# Edits to a minibinder against a Bifidobacterium XRE family regulator

## The starting design

The target was an XRE family transcriptional regulator from Bifidobacterium, and the binder was a helical protein of 75 residues. All structures and binding outcomes were computed, not measured.

Target sequence: MNNPIKMWLSANHISYRQLATAMGQSPASISLKVNGQVGWNRNDLKFLKQRYGLSADFVLGFKTGDTTTGELPAIRKEACA

Starting binder: SYSEKEIRKDLKALIKLMKKVGRRFGLDVKNLKSLSDAMNLVNKGVDKDPEGFEADPEAQEVQDKADEIKKKIKQ

Modelled complex:
């Protein structure tokens, strides 16, 4: 399955554990959301936009069209310290 | 500083441990050669068995080791 957020995590070497810690969730919860088995809620989308600059369309997987070349968004490690 | 020799030693230990964990969870470890490979396999392990992988002490140890190597290289 081609999932942009999953590919983004891989390309930036971010484990589910790292993301889970940043988001106050469990790695299992992150895995389920990344794989489309559980939906991202609004707070999740807000966090990912604020911390990493990821659009909701990208995270939800609607968004191969914003990257016409298929390139992944530039990483912004922990946008806020 | 973190020398090339030390990096190579730490990567060998990481890969050995990740192969052990990966086999236990039925992951493909044939092409596991780098830090990036190990980090990707960690996520695949959670995907395959989220609760079991999180409860596995060696799965947590391999993530700790990968994080340490990543941090040292960045310095």
């Amino acid at each position: 399955m081609n999932n942009p957020i999953k590919m983004w995590l891989s390309a930036n070497h971010i484990s589910y554990r790292q993301l889970a810690t940043a988001m106050g969730q469990s790695p299992a919860s992150i895995s389920l959301k990344v794989n489309g088995q559980v939906g991202w809620n609004r707070n999740d989308l807000k966090f990912l936009k604020q911390r990493y600059g990821l659009s909701a369309d990208f995270v939800l997987g609607f968004k191969t069209g914003d990257t016409t070349t298929g390139e992944l968004p530039a990483i912004r490690k922990e946008a806020c310290a | 500083s973190y020398s090339e020799k030390e990096i190579r030693k730490d990567l060998k230990a990481l890969i050995k441990l990740m192969k052990k964990v990966g086999r236990r969870f039925g992951l493909d470890v044939k092409n596991l050669k780098s830090l990036s490979d190990a980090m990707n396999l960690v996520n695949k392990g959670v995907d395959k068995d989220p609760e079991g992988f999180e409860a596995d002490p060696e799965a947590q140890e391999v993530q700790d080791k990968a994080d340490e190597i990543k941090k040292k290289i960045k310095q």

Binder helix 2 lay across the target, with M39 against target H13, V46 against target Y16 and P27, and N40, N43 and D47 making polar contacts. The following loop rested on target P27 and A28. On helix 3, Q60, Q63, D64 and D67 surrounded target R17, while K70 hydrogen-bonded to the backbone of target H13.

## Helices 2 and 3 around target Y16 and R17

With S36E, V46N and Q60D, the first candidate ended up binding far worse in the prediction. No reliable placement emerged. Binder V46 had packed on target Y16 and P27, rings that polar asparagine may suit poorly, although the other edits could also have contributed.

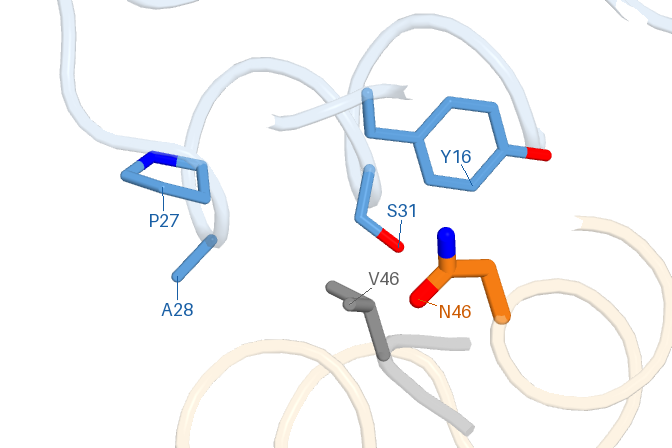
V46N near target Y16, P27, A28 and S31, with the old side chain gray, the new one orange and target residues blue. The close-ups each come from a single predicted structure, whose polar contacts are dashed; a bond that most other predictions lack is treated as absent in the text.

Against the target, the E54Y, Q60K and Q63D candidate was predicted to perform better than the starting design. Binder Y54 kept the contact with target P27 and also packed on target R17, with which D63 formed a salt bridge. These gains plausibly outweighed trading the Q60 hydrogen bond for a positive charge beside that arginine. All three edits were carried forward.

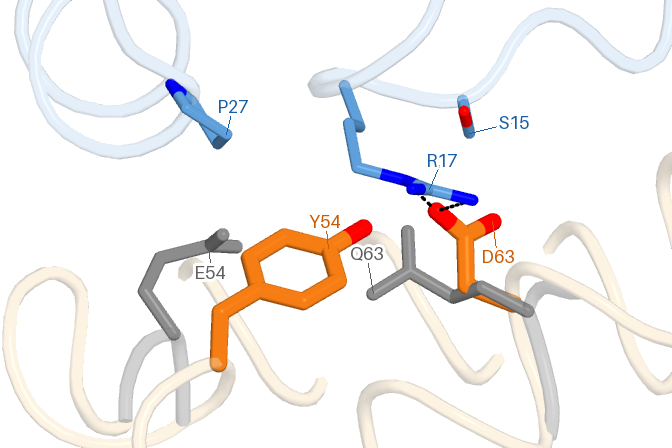
E54Y and Q63D with target S15, R17 and P27.

When introduced together, Y54K and D63E greatly impaired predicted binding. The complex could not be modelled with confidence. Lysine would replace an aromatic ring with a like charge near target R17, and the longer glutamate might misplace the salt bridge.

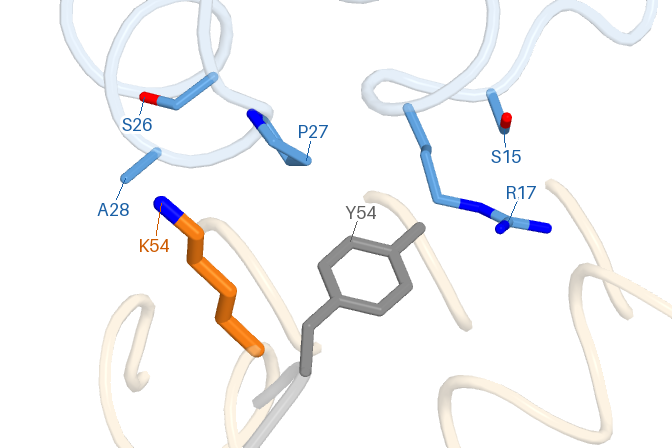
Y54K, overlaid on the earlier pose, near target R17 and P27.

D47E, E51K and D67G rendered the binder far less sticky in the model. Its position became uncertain. Binder D47 had formed a salt bridge with target K6 and hydrogen bonds to target Y16, S31 and N35, a network that a longer acid might not fit. Glycine would also remove the D67 hydrogen bond to target Q18 and could weaken helix 3.

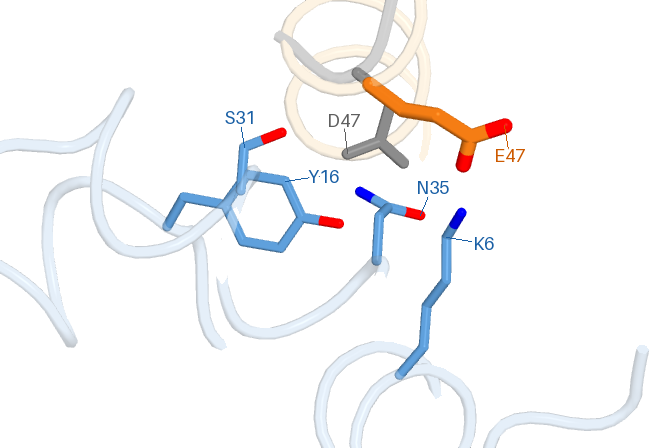
D47E, overlaid on the earlier pose, among target K6, Y16, S31 and N35.

The set V46W, Y54H and D63G was computed to underperform the running best by a wide margin. No dependable pose was found. Tryptophan may have been too bulky beside target Y16, while the other edits shrank the ring and removed an acid that had engaged target R17.

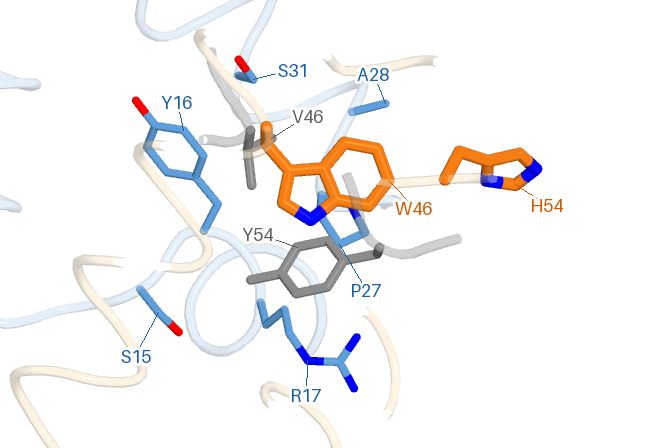
V46W and Y54H near target Y16, R17 and P27.

For N40Q, K60Q and D67Q, predicted binding held about steady. Binder Q40 lost the hydrogen bond to target S10, Q60 removed the like charge near target R17, and Q67 kept the hydrogen bond to target Q18 while adding packing. Gains and losses may have cancelled, and the edits were not kept.

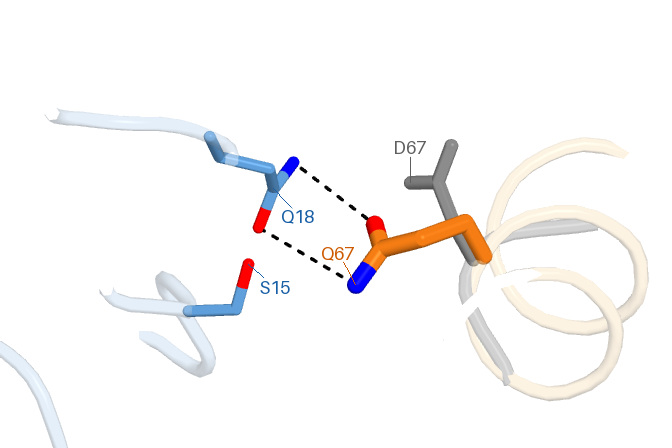
D67Q near target S15 and Q18, with the old binder overlaid on the new pose.

As for E4S, A38V and Y54E, the binder was expected to bind far worse. Its docking was unresolved. Only Y54 had made steady contact, packing on target R17 and P27. However, the starting design had accommodated E54, so valine may also have disturbed the binder's own packing.

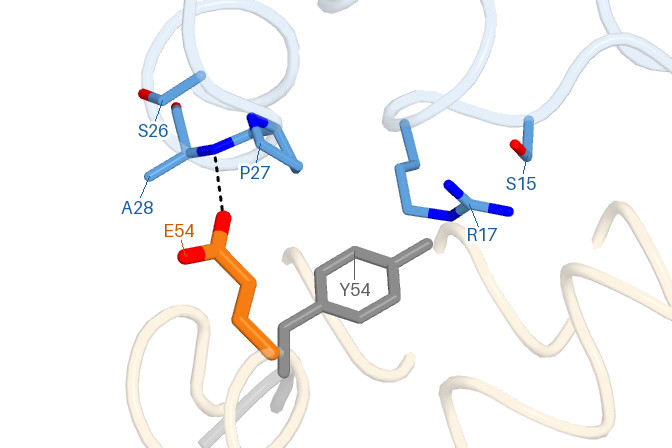
Y54E near target R17, P27 and A28.

## The surface around target H13 to Q18

The V42L and I69V candidate performed far better than the running best in the prediction. Binder L42 only grazed target S15, and V69 made no steady contact, so direct contacts did not explain the gain. Elsewhere, binder D67 gained packing on target Q18 and K70 a hydrogen bond to it, perhaps because the helices settled differently. Both edits were retained.

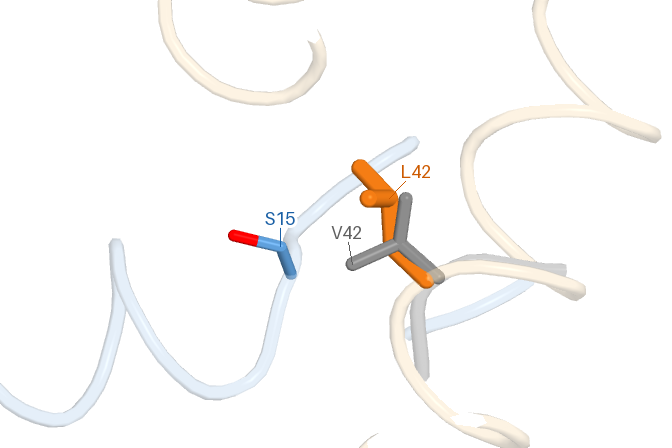
V42L beside target S15.

Introducing A38V, K60H and K70P sharply impaired modelled binding. No trustworthy arrangement was obtained. Binder K60 had packed on target R17, and K70 had engaged target H13 and Q18. Proline probably distorted helix 3, although A38V had also appeared in an earlier large loss.

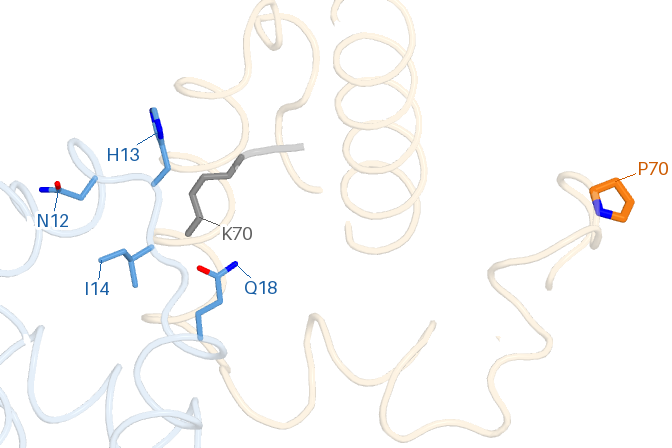
K70P, overlaid on the earlier pose, near target H13 and Q18.

V46Y and E51N made the binder far less sticky by prediction. Binder Y46 still packed on target Y16 and P27 and added a hydrogen bond and packing with target R17, as Y54 also gained a backbone hydrogen bond there. N51, like E51, scarcely reached target A28. However, binder D64 lost its salt bridge to the arginine, suggesting that the larger ring disrupted a more valuable arrangement.

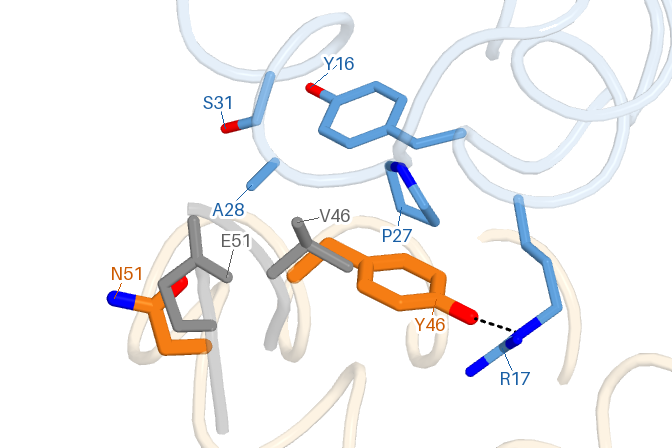
V46Y and E51N near target Y16, R17, P27 and A28.

The set N31G, K44E and K70A outperformed the running best in the calculation. Binder G31 stayed off the target, while E44 lightly touched target K6, where a negative charge should be welcome. A70 gave up the lysine's hydrogen bonds but still packed on target H13. Binder L35 and M39 gained packing on target H13 and S10, respectively, while N40 lost its hydrogen bond. No single edit could be credited, and all three were carried forward.

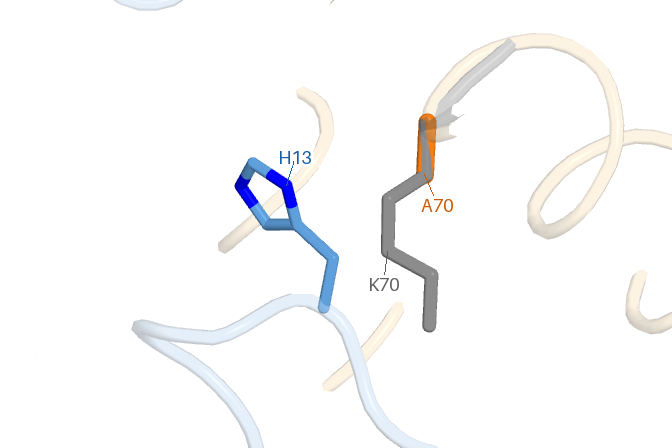
K70A beside target H13, with the old binder overlaid on the new pose.

## The target's C-terminal segment and neighboring contacts

For L11I and K74A, predicted binding was lower. Binder L11 had packed on target A79 and C80, whereas isoleucine, which branches nearer the backbone, made no steady contact. Position 74 stayed clear of the target, and binder N43 lost its hydrogen bond to the backbone of target I14.

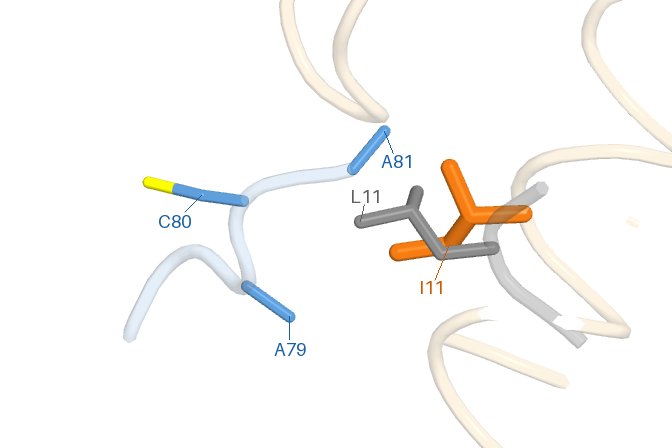
L11I near target A79, C80 and A81.

With L11M and S36A, the binder ended up far worse in predicted binding. Methionine also lost the leucine's packing, suggesting that shape mattered beyond hydrophobicity. Binder S36 had hydrogen-bonded to target H13 and E78, but alanine, lacking the hydroxyl, only brushed target S10, A11 and H13.

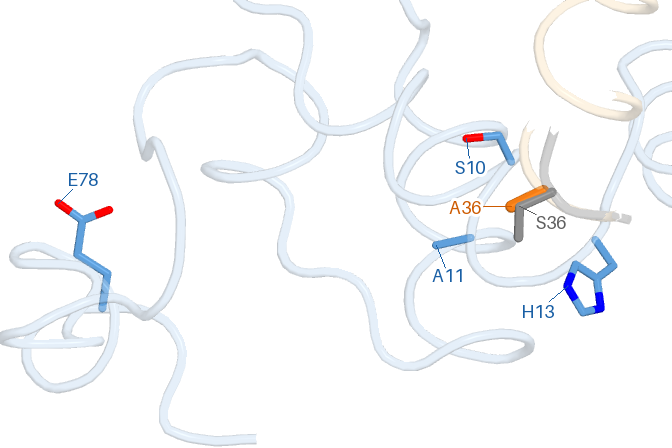
S36A near target S10, A11, H13 and E78.

The K12Q, L35T and K74L candidate was modelled as performing far worse than the running best. It lacked a convincing bound position. Binder K12 had packed on target A81, and L35 on target H13 and E78. Threonine, smaller and more polar, might not span the latter pair.

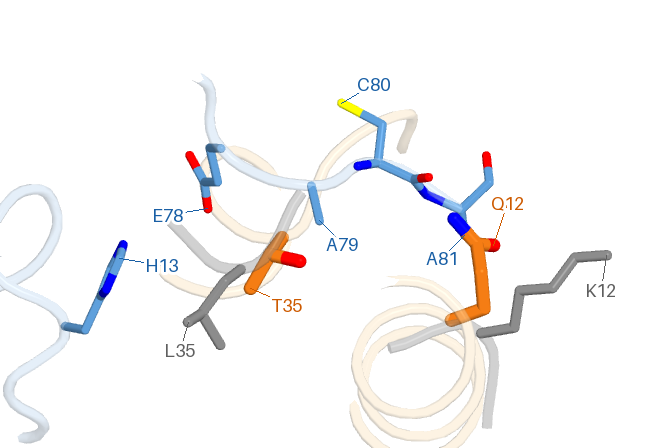
L35T and K12Q, overlaid on the earlier pose, near target H13, E78 and A81.

Together, M39F, Y54E and D63Q severely impaired computed binding. The binder could not be placed reliably. Its flexible M39 had fitted against target S10, H13, I14 and S15, where a rigid ring might not. The other edits removed the aromatic packing and a salt bridge at target R17.

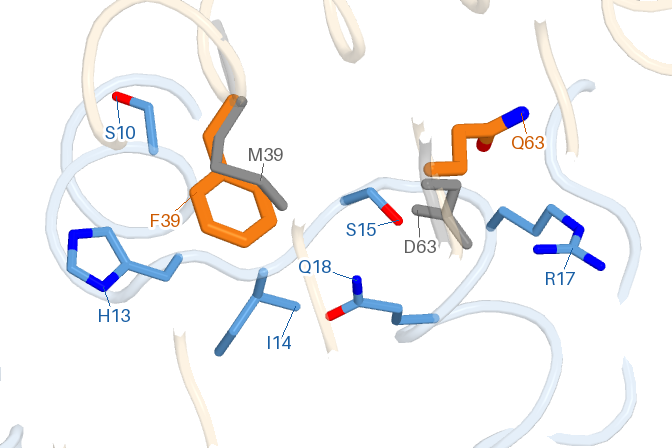
M39F and D63Q, overlaid on the earlier pose, near target H13, S15 and R17.

L11I and A70G left the binder less sticky in the prediction. Isoleucine again lost contact with target A79 and C80. Glycine removed the methyl group that had packed on target H13, and binder M39 no longer packed on target S10.

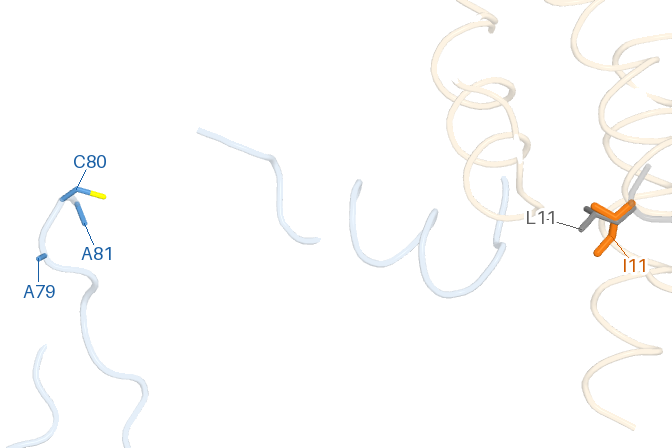
L11I beside target A79, C80 and A81.

The set I7E, R8E and I73T was predicted to underperform the running best. Faint contacts of binder I7 and R8 with target A79 and C80 disappeared, and position 73 had no steady contact before or after. These small changes explained little, though polar replacements for isoleucine may have loosened the binder's fold.

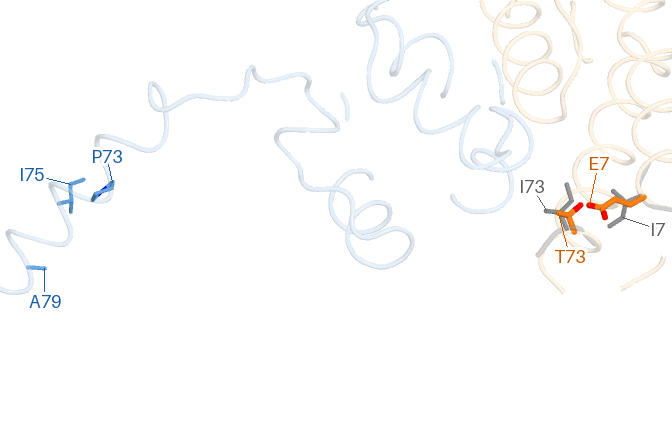
I73T and I7E with target P73, I75 and A79.

For K33F, M39L and D63W, expected binding was far lower. The model offered no credible pose. Binder K33 had bonded to target A81 through its backbone, which phenylalanine could in principle preserve. Branched leucine might fit the M39 site poorly, and tryptophan would forfeit the D63 salt bridge to target R17 and probably its hydrogen bonds to target S15 and Q18.

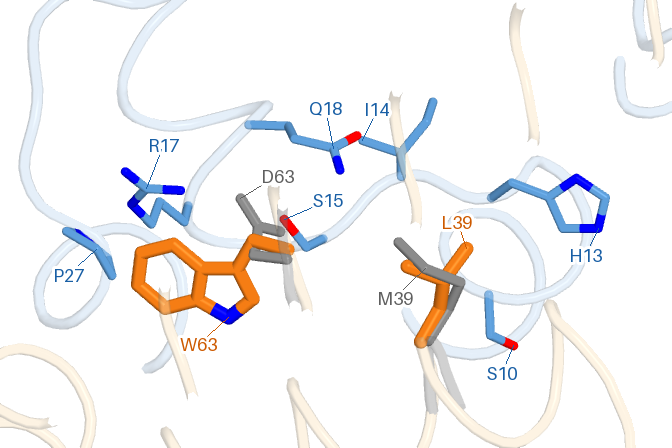
M39L and D63W, overlaid on the earlier pose, near target H13, S15, R17 and Q18.

With I7G and I73T, the binder came out worse in predicted binding. Glycine lost the light contact with target A79, T73 again stayed off the target, and binder N43 lost its bond to the backbone of target I14. An indirect effect on the fold was plausible but unproven.

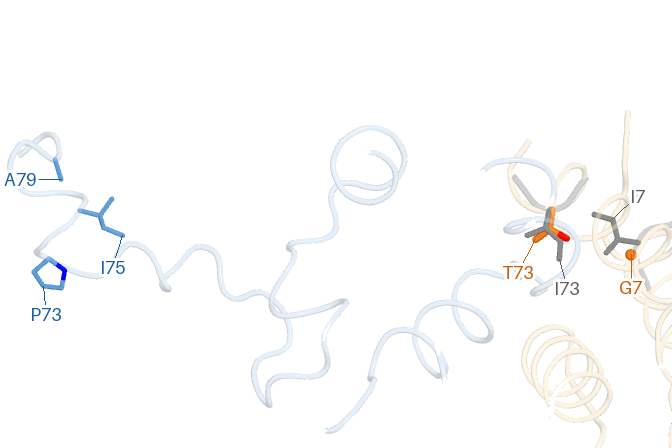
I73T and I7G with target P73, I75 and A79.

## The resulting interface

The best design carried N31G, V42L, K44E, E54Y, Q60K, Q63D, I69V and K70A. It was predicted to bind far better than the start, with a confidently modelled interface.

Final binder: SYSEKEIRKDLKALIKLMKKVGRRFGLDVKGLKSLSDAMNLLNEGVDKDPEGFYADPEAKEVDDKADEVAKKIKQ

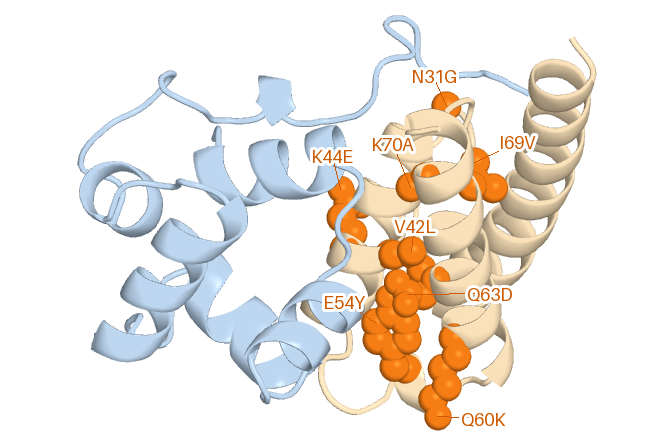
The final complex, with the target pale blue, the binder pale orange and side chains that differ from the start as orange spheres.

The predictions favored a binder that met target R17 with short acids at 63 and 64 and an aromatic ring at 54. Around target Y16, they favored a compact valine at 46, asparagine at 43 to bond with the backbone, and aspartate at 47 to reach target K6, S31 and N35. Target H13 suited nonpolar L35, M39 and A70, together with the hydroxyl of S36. The target's E78 to A81 segment was held by binder L11, K12, I15 and residues 33 to 36. Leucine at 42 and valine at 69 were favored as a pair despite little direct contact, while positions 40, 60 and 67 tolerated glutamine together.

The predictions argued against bulky or polar residues at 46, replacing L11, M39, Y54 or D63, and placing glycine or proline within the helices. Because edits always came in groups, these preferences for individual positions remained inferences.